Student: The target is tRNA-specific adenosine deaminase from Veillonellaceae.

Target sequence: MNHYDYMSLAMQEAKKALTSREIPIGAIIVLHDSVIAAAHNQCENRSDPTAHAEILAIKKASAILGNWRLTGCSLYVTIEPCPMCAGAAVNAHLSSIIYGAPNPWYGGIDSKFRIVQNPFNHAVSVIRGVCQSECQQLMDEFFDDKRHLSM

Starting minibinder: GISERARRLERIMKRMLKSVNFEDPEEKKLQLGQLKNFVEKGIEEEGKSEKDAKFLRRVAEELLEEAKKQ

All structures and binding changes here are computed predictions, not measurements.

In the first step, binder Phe38, which rests against target His32, Ser34 and Ile36 and forms a backbone hydrogen bond with Ser34, becomes asparagine. True or false: Phe38Asn would cost the binder some of its predicted binding.

Tutor: True, a great deal of predicted binding is lost, so the start remains the working design. The variant cannot be placed on the target with confidence. A small polar amide probably cannot cover the surface that the ring covers.

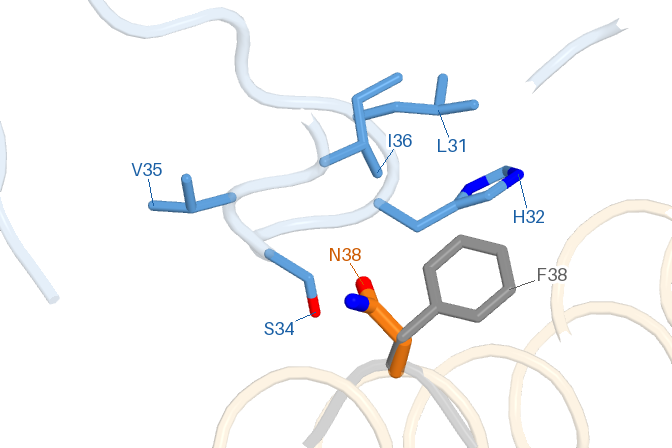
Phe38Asn overlaid on the earlier pose, with the old side chain in gray, the new one in orange, and target residues including His32, Ser34 and Ile36 in blue. Dashes in these pictures mark polar contacts in a single prediction; some don't hold up in repeat predictions, and the text doesn't count them.

Student: Binder Met16, on helix 1, lies against target Ile36 and Ile64. Tell me if Met16Val compromises binding.

Tutor: Yes, predicted binding is badly compromised, and the edit is dropped. No reliable bound arrangement emerges. Valine is hydrophobic too, but it is short and branches near the backbone, so it may fail to reach both isoleucines. It also suits a helix less well.

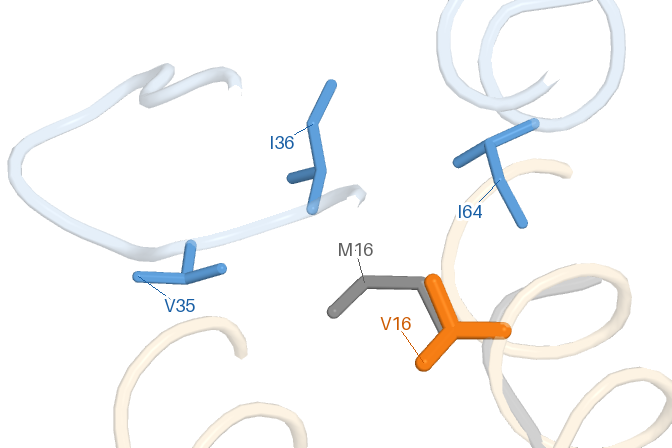
Met16Val overlaid on the earlier pose, beside target Val35, Ile36 and Ile64.

Student: Back to binder Phe38 and its contacts with target His32, Ser34 and Ile36. Is binding preserved in the Phe38Asp variant?

Tutor: No, it is predicted to fall sharply, so phenylalanine stays. The pose is again uncertain. Aspartate removes the ring and would put a charge beside the nonpolar target Ile36, where shedding its water is probably costly.

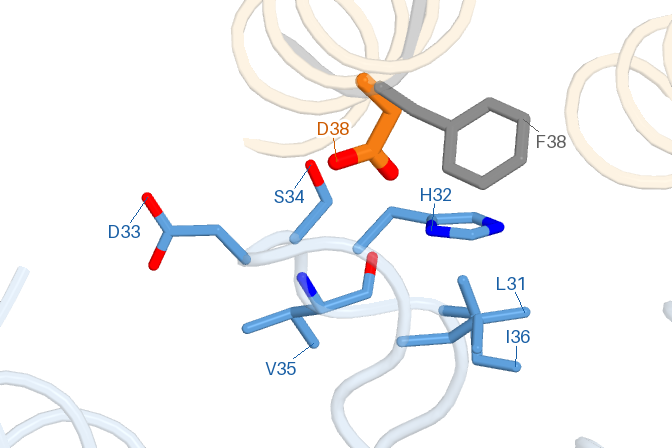
Phe38Asp overlaid on the earlier pose, along target residues Leu31 to Ile36.

Student: Binder Arg15 leans on target Ile64 and hydrogen-bonds to the backbone of Ile64 and Leu65, while binder Glu45 hydrogen-bonds to target His32. Does Arg15Lys with Glu45Tyr give better affinity than the working design has?

Tutor: No, predicted affinity is much poorer, and neither edit is kept. There is no trustworthy pose to inspect. Lysine keeps the charge but lacks arginine's broad array of hydrogen-bond donors, which may matter along the target backbone. The tyrosine could also be responsible, since the edits come together.

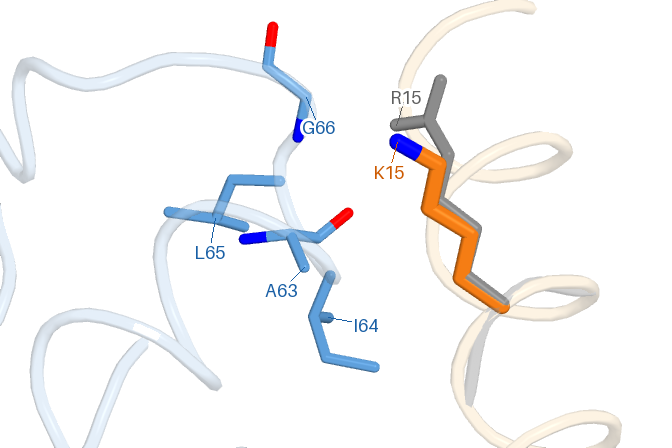
Arg15Lys overlaid on the earlier pose, near target Ala63, Ile64, Leu65 and Gly66.

Student: Now binder Glu45, the hydrogen-bond partner of target His32, changes alone. Assess whether Glu45Asp is likely to gain or lose affinity.

Tutor: Likely neither. Predicted affinity holds, and the working design is unchanged. The shorter aspartate only grazes target His32, which suggests that the glutamate's hydrogen bond contributes little.

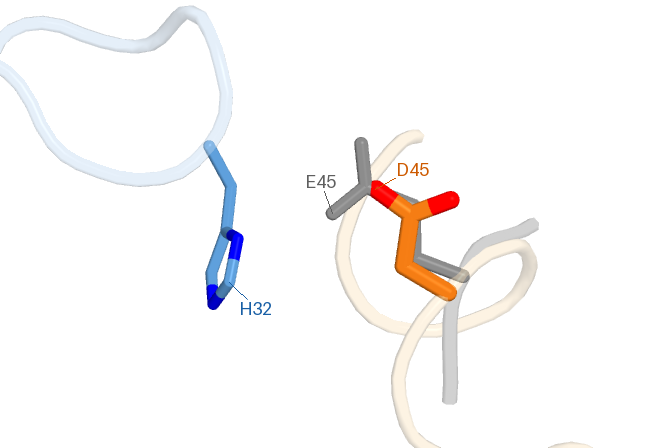
Glu45Asp beside target His32.

Student: Binder Gln34, on helix 2, sits against target Val35. Could you help me understand how Gln34His affects recognition of the target?

Tutor: Predicted recognition improves, and His34 enters the working design. It touches the same target valine, so no new partner explains the gain. A flat, fairly rigid ring may fit that nonpolar side chain better than a flexible amide does.

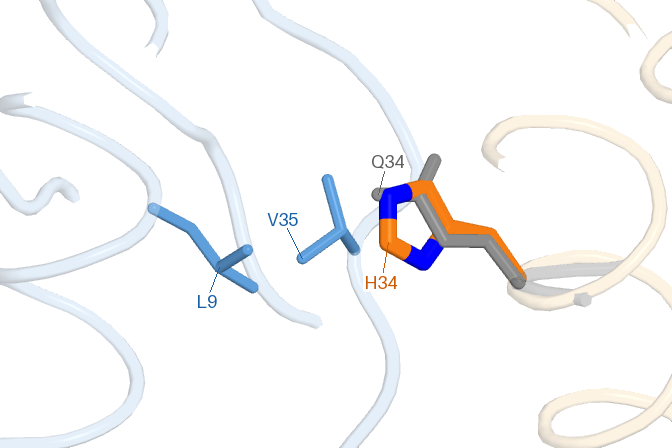
Gln34His with target Leu9 and Val35.

Student: This step pairs Val39Ala with Glu45Lys. Binder Val39 has no consistent contact with the target, and Glu45 has its hydrogen bond to target His32. True or false: the pair would cost some binding.

Tutor: False, the binder is predicted to gain binding, and both edits are carried forward. Lys45 lies against target His32 and forms a salt bridge with target Asp33. Trading a negative charge for a positive one near that aspartate is a plausible reason. However, alanine favors helices more than valine does, and neither edit is tested alone.

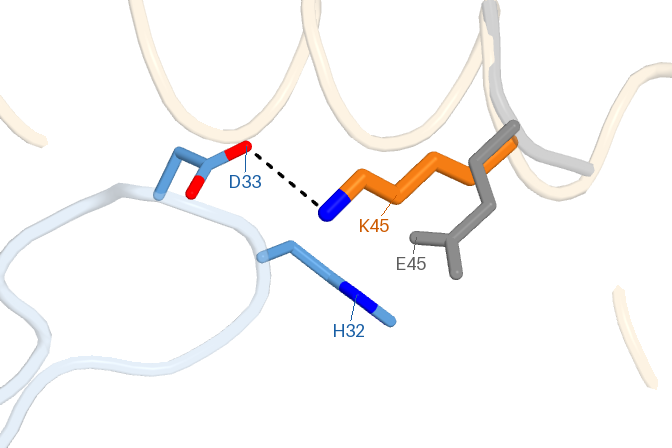
Glu45Lys with target His32 and Asp33.

Student: Binder Ile12 touches target Leu65, and in the working design Phe38 meets target Leu31 as well as His32, Ser34 and Ile36. Is binding preserved with Ile12Ser and Phe38Leu together?

Tutor: No, modelled binding is greatly reduced, and both are discarded. Ser12 hardly reaches target Ile64 and Leu65. Leu38 keeps the backbone hydrogen bond and the packing at target Ser34 and Ile36, but loses Leu31 and His32. New hydrogen bonds, from binder Asn37 to target Ser34 and from binder Glu46 to target His32, do not compensate. Thinner packing probably explains the loss, though the share of each edit is unknown.

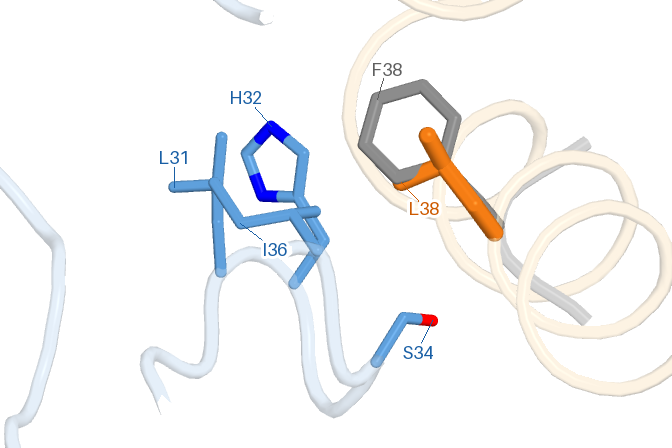
Phe38Leu among target Leu31, His32, Ser34 and Ile36.

Student: Binder Glu61, on helix 3, makes no lasting contact with the target. Does Glu61Lys give better affinity than the working design has?

Tutor: No, computed affinity is about equal, so Glu61 stays. The lysine finds no partner either, and the charge reversal is probably too far from the interface to matter.

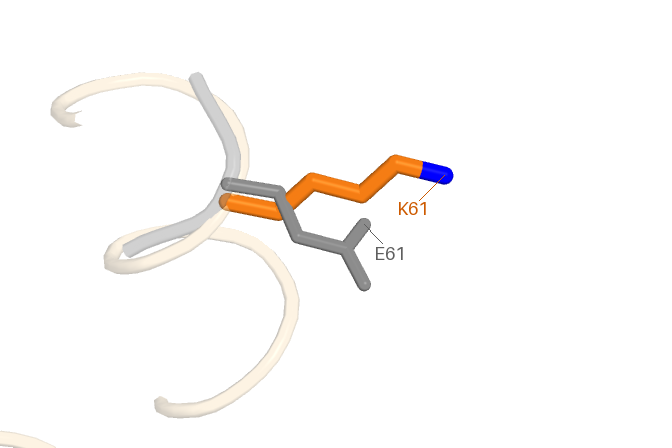
Glu61Lys, with no target residue close enough to be drawn.

Student: Binder Lys28, on helix 2, also lacks a regular partner on the target. Is Lys28Ala likely to gain or lose affinity?

Tutor: Likely neither. Affinity is expected to hold, and the edit is not taken up. Alanine does not engage the target either, so the long charged side chain seems dispensable for the interface.

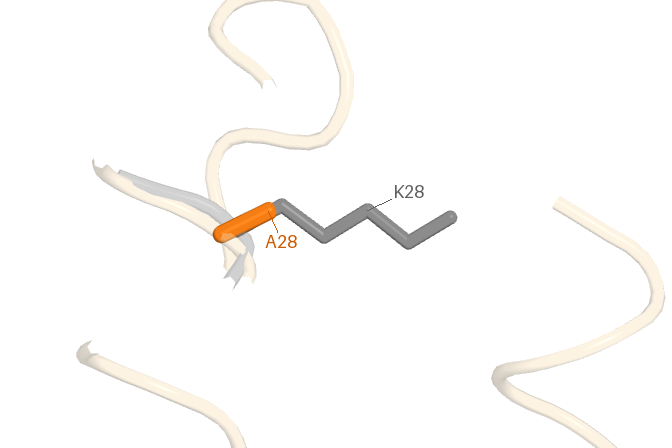
Lys28Ala, with no target residue within drawing range.

Student: Binder Arg15 holds the target backbone at Ile64 and Leu65, and Phe38 covers target Leu31, His32, Ser34 and Ile36. I wonder what Arg15Lys with Phe38Tyr does to recognition.

Tutor: Predicted recognition suffers severely, so arginine and phenylalanine remain. Lys15 still touches target Ile64, but its hydrogen bonding shifts to the backbone of Ala63. Tyr38 retains the contacts with target Ser34 and Ile36 while losing Leu31 and His32, as leucine does. The added hydroxyl may displace the ring, and lysine may be a poor match for that stretch of backbone. Either edit, or both, could cause the loss, however conservative they look.

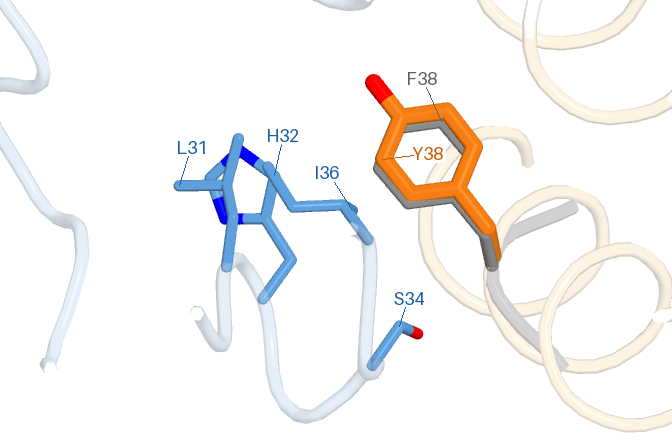
Phe38Tyr among target Leu31, His32, Ser34 and Ile36.

Student: Binder His34 rests on target Val35. Tell me if His34Tyr compromises binding.

Tutor: No, predicted binding is intact, though without a gain His34 stays. Tyrosine also lies against target Val35, which fits the idea that a flat ring suits this spot. The backbone hydrogen bond between binder Phe38 and target Ser34 disappears, with no evident net cost.

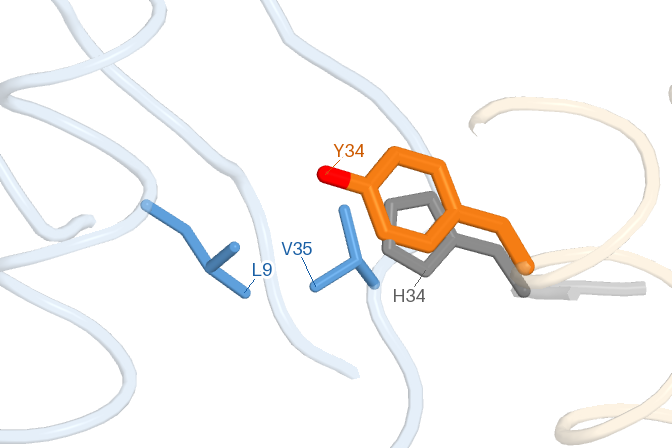
His34Tyr with target Leu9 and Val35.

Student: Binder Met16 contacts target Ile36 and Ile64. Binder Glu27 forms a salt bridge with target Lys16, but also sits near the like charge of target Glu13. Is binding preserved with Met16Glu and Glu27Gln?

Tutor: No, computed binding drops steeply, and the pair is set aside. With no dependable pose, the reasons are only inferences. Glutamate would place a charge against two isoleucines, while glutamine would give up the salt bridge along with the repulsion. Met16Val makes position 16 a suspect, but this step does not isolate it.

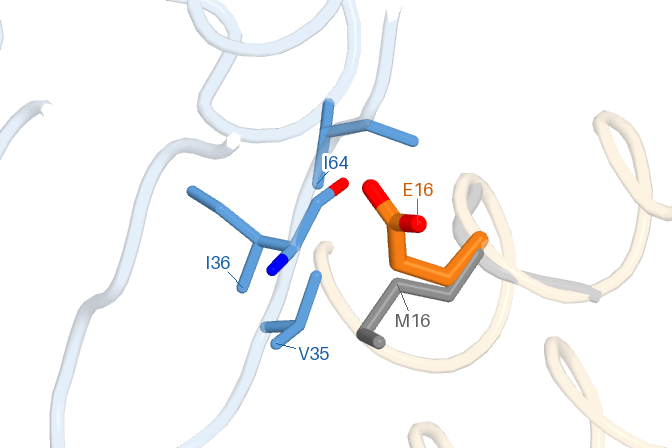
Met16Glu overlaid on the earlier pose, beside target Val35, Ile36 and Ile64.

Student: Binder Gly47 is in a loop and has no persistent target contact. Does Gly47Ile give better affinity than the working design has?

Tutor: Yes, predicted affinity is better, and Ile47 joins the working design. The isoleucine has no stable target contact of its own, but neighboring Glu46 gains a hydrogen bond to target His32. Replacing a flexible glycine may steady the loop and position that glutamate, although the contacts alone cannot establish this.

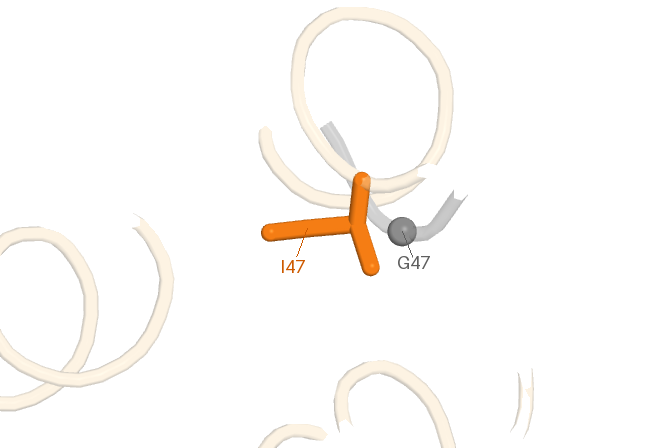
Gly47Ile, with no target residue near enough to appear.

Student: Returning to binder His34, which lies against target Val35, assess whether His34Val is likely to gain or lose affinity.

Tutor: It is predicted to lose a great deal, so histidine is retained. Val34 only brushes target Ser34 and Val35. Elsewhere, binder Met16 loses its packing against target Ile36 and Ile64, and binder Glu27 is no longer close to target Glu13. Valine is probably too short here, and the whole binder may shift as a result.

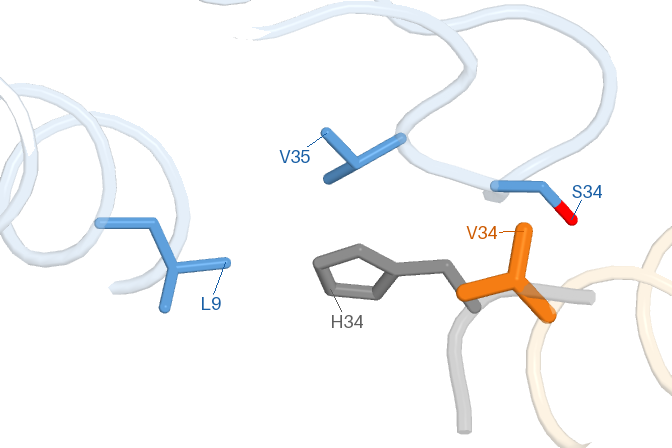
His34Val with target Leu9, Ser34 and Val35.

Student: Binder Glu27 pairs with target Lys16 near Glu13, and binder His34 meets target Val35. How do Glu27Trp and His34Arg together affect recognition?

Tutor: Modelled recognition suffers heavily, and neither edit is kept. Trp27 lies against target Lys16 but cannot form the salt bridge, while Arg34 still touches target Val35. Binder Arg15 gains a hydrogen bond to the backbone of target Leu65, yet binder Met16 loses target Ile36. The missing charge pair, the loss of a ring at position 34 and the disturbed methionine could each contribute.

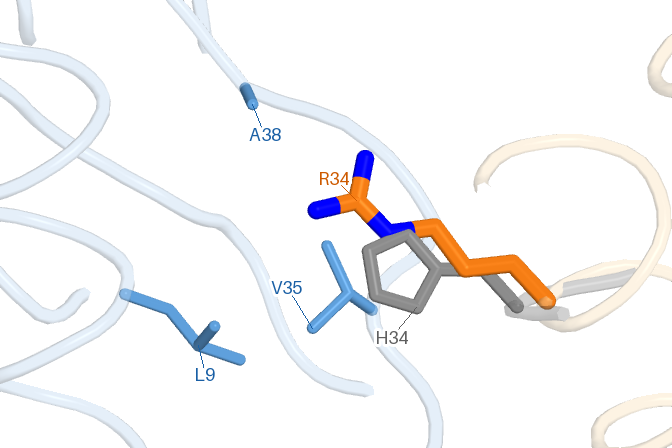
His34Arg with target Leu9, Val35 and Ala38.

Student: Which design comes out best overall?

Tutor: The one carrying Gln34His, Val39Ala, Glu45Lys and Gly47Ile. It is predicted to bind far better than the start, and its interface is modelled with confidence.

Its sequence: GISERARRLERIMKRMLKSVNFEDPEEKKLQLGHLKNFAEKGIEKEIKSEKDAKFLRRVAEELLEEAKKQ

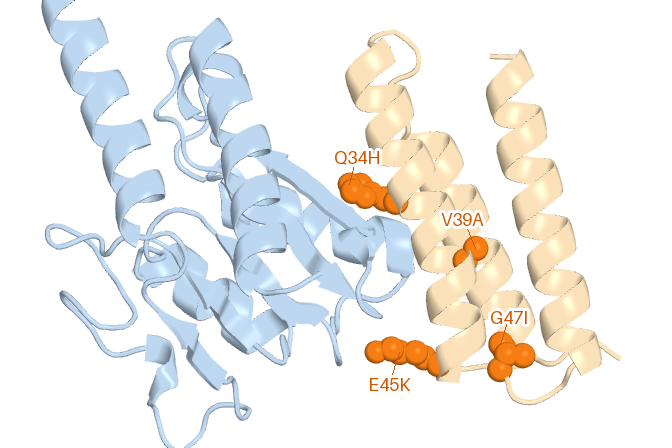
The whole final complex, with the target in pale blue, the binder in pale orange and the side chains that differ from the start as orange spheres.

Student: So what does this target want from a binder?

Tutor: The predictions favor close packing over the target's Leu31 to Ile36 segment and its helical Ile64 and Leu65. On the binder, that means phenylalanine at 38, a long nonpolar methionine at 16, and a flat ring, histidine or tyrosine, at 34. They also favor keeping Ile12 against target Leu65, Arg15 on the backbone of target Ile64, and Glu27 beside target Lys16, though those positions change only in paired edits. Binder Asn37 hydrogen-bonds to target Asp33 and Ser34, but is never varied.

Around target His32, the favored design places binder Lys41, Lys45 and Glu46, with Ala39 and Ile47 possibly helping indirectly. The salt bridge from Lys45 to target Asp33 is absent from the final model, so it should not be counted on.

The predictions disfavor small polar or acidic residues at binder position 38 and a short, branched valine at 16 or 34. Leucine or tyrosine at 38, lysine at 15 and glutamate at 16 also call for caution, since each appears only in pairs predicted to bind far worse.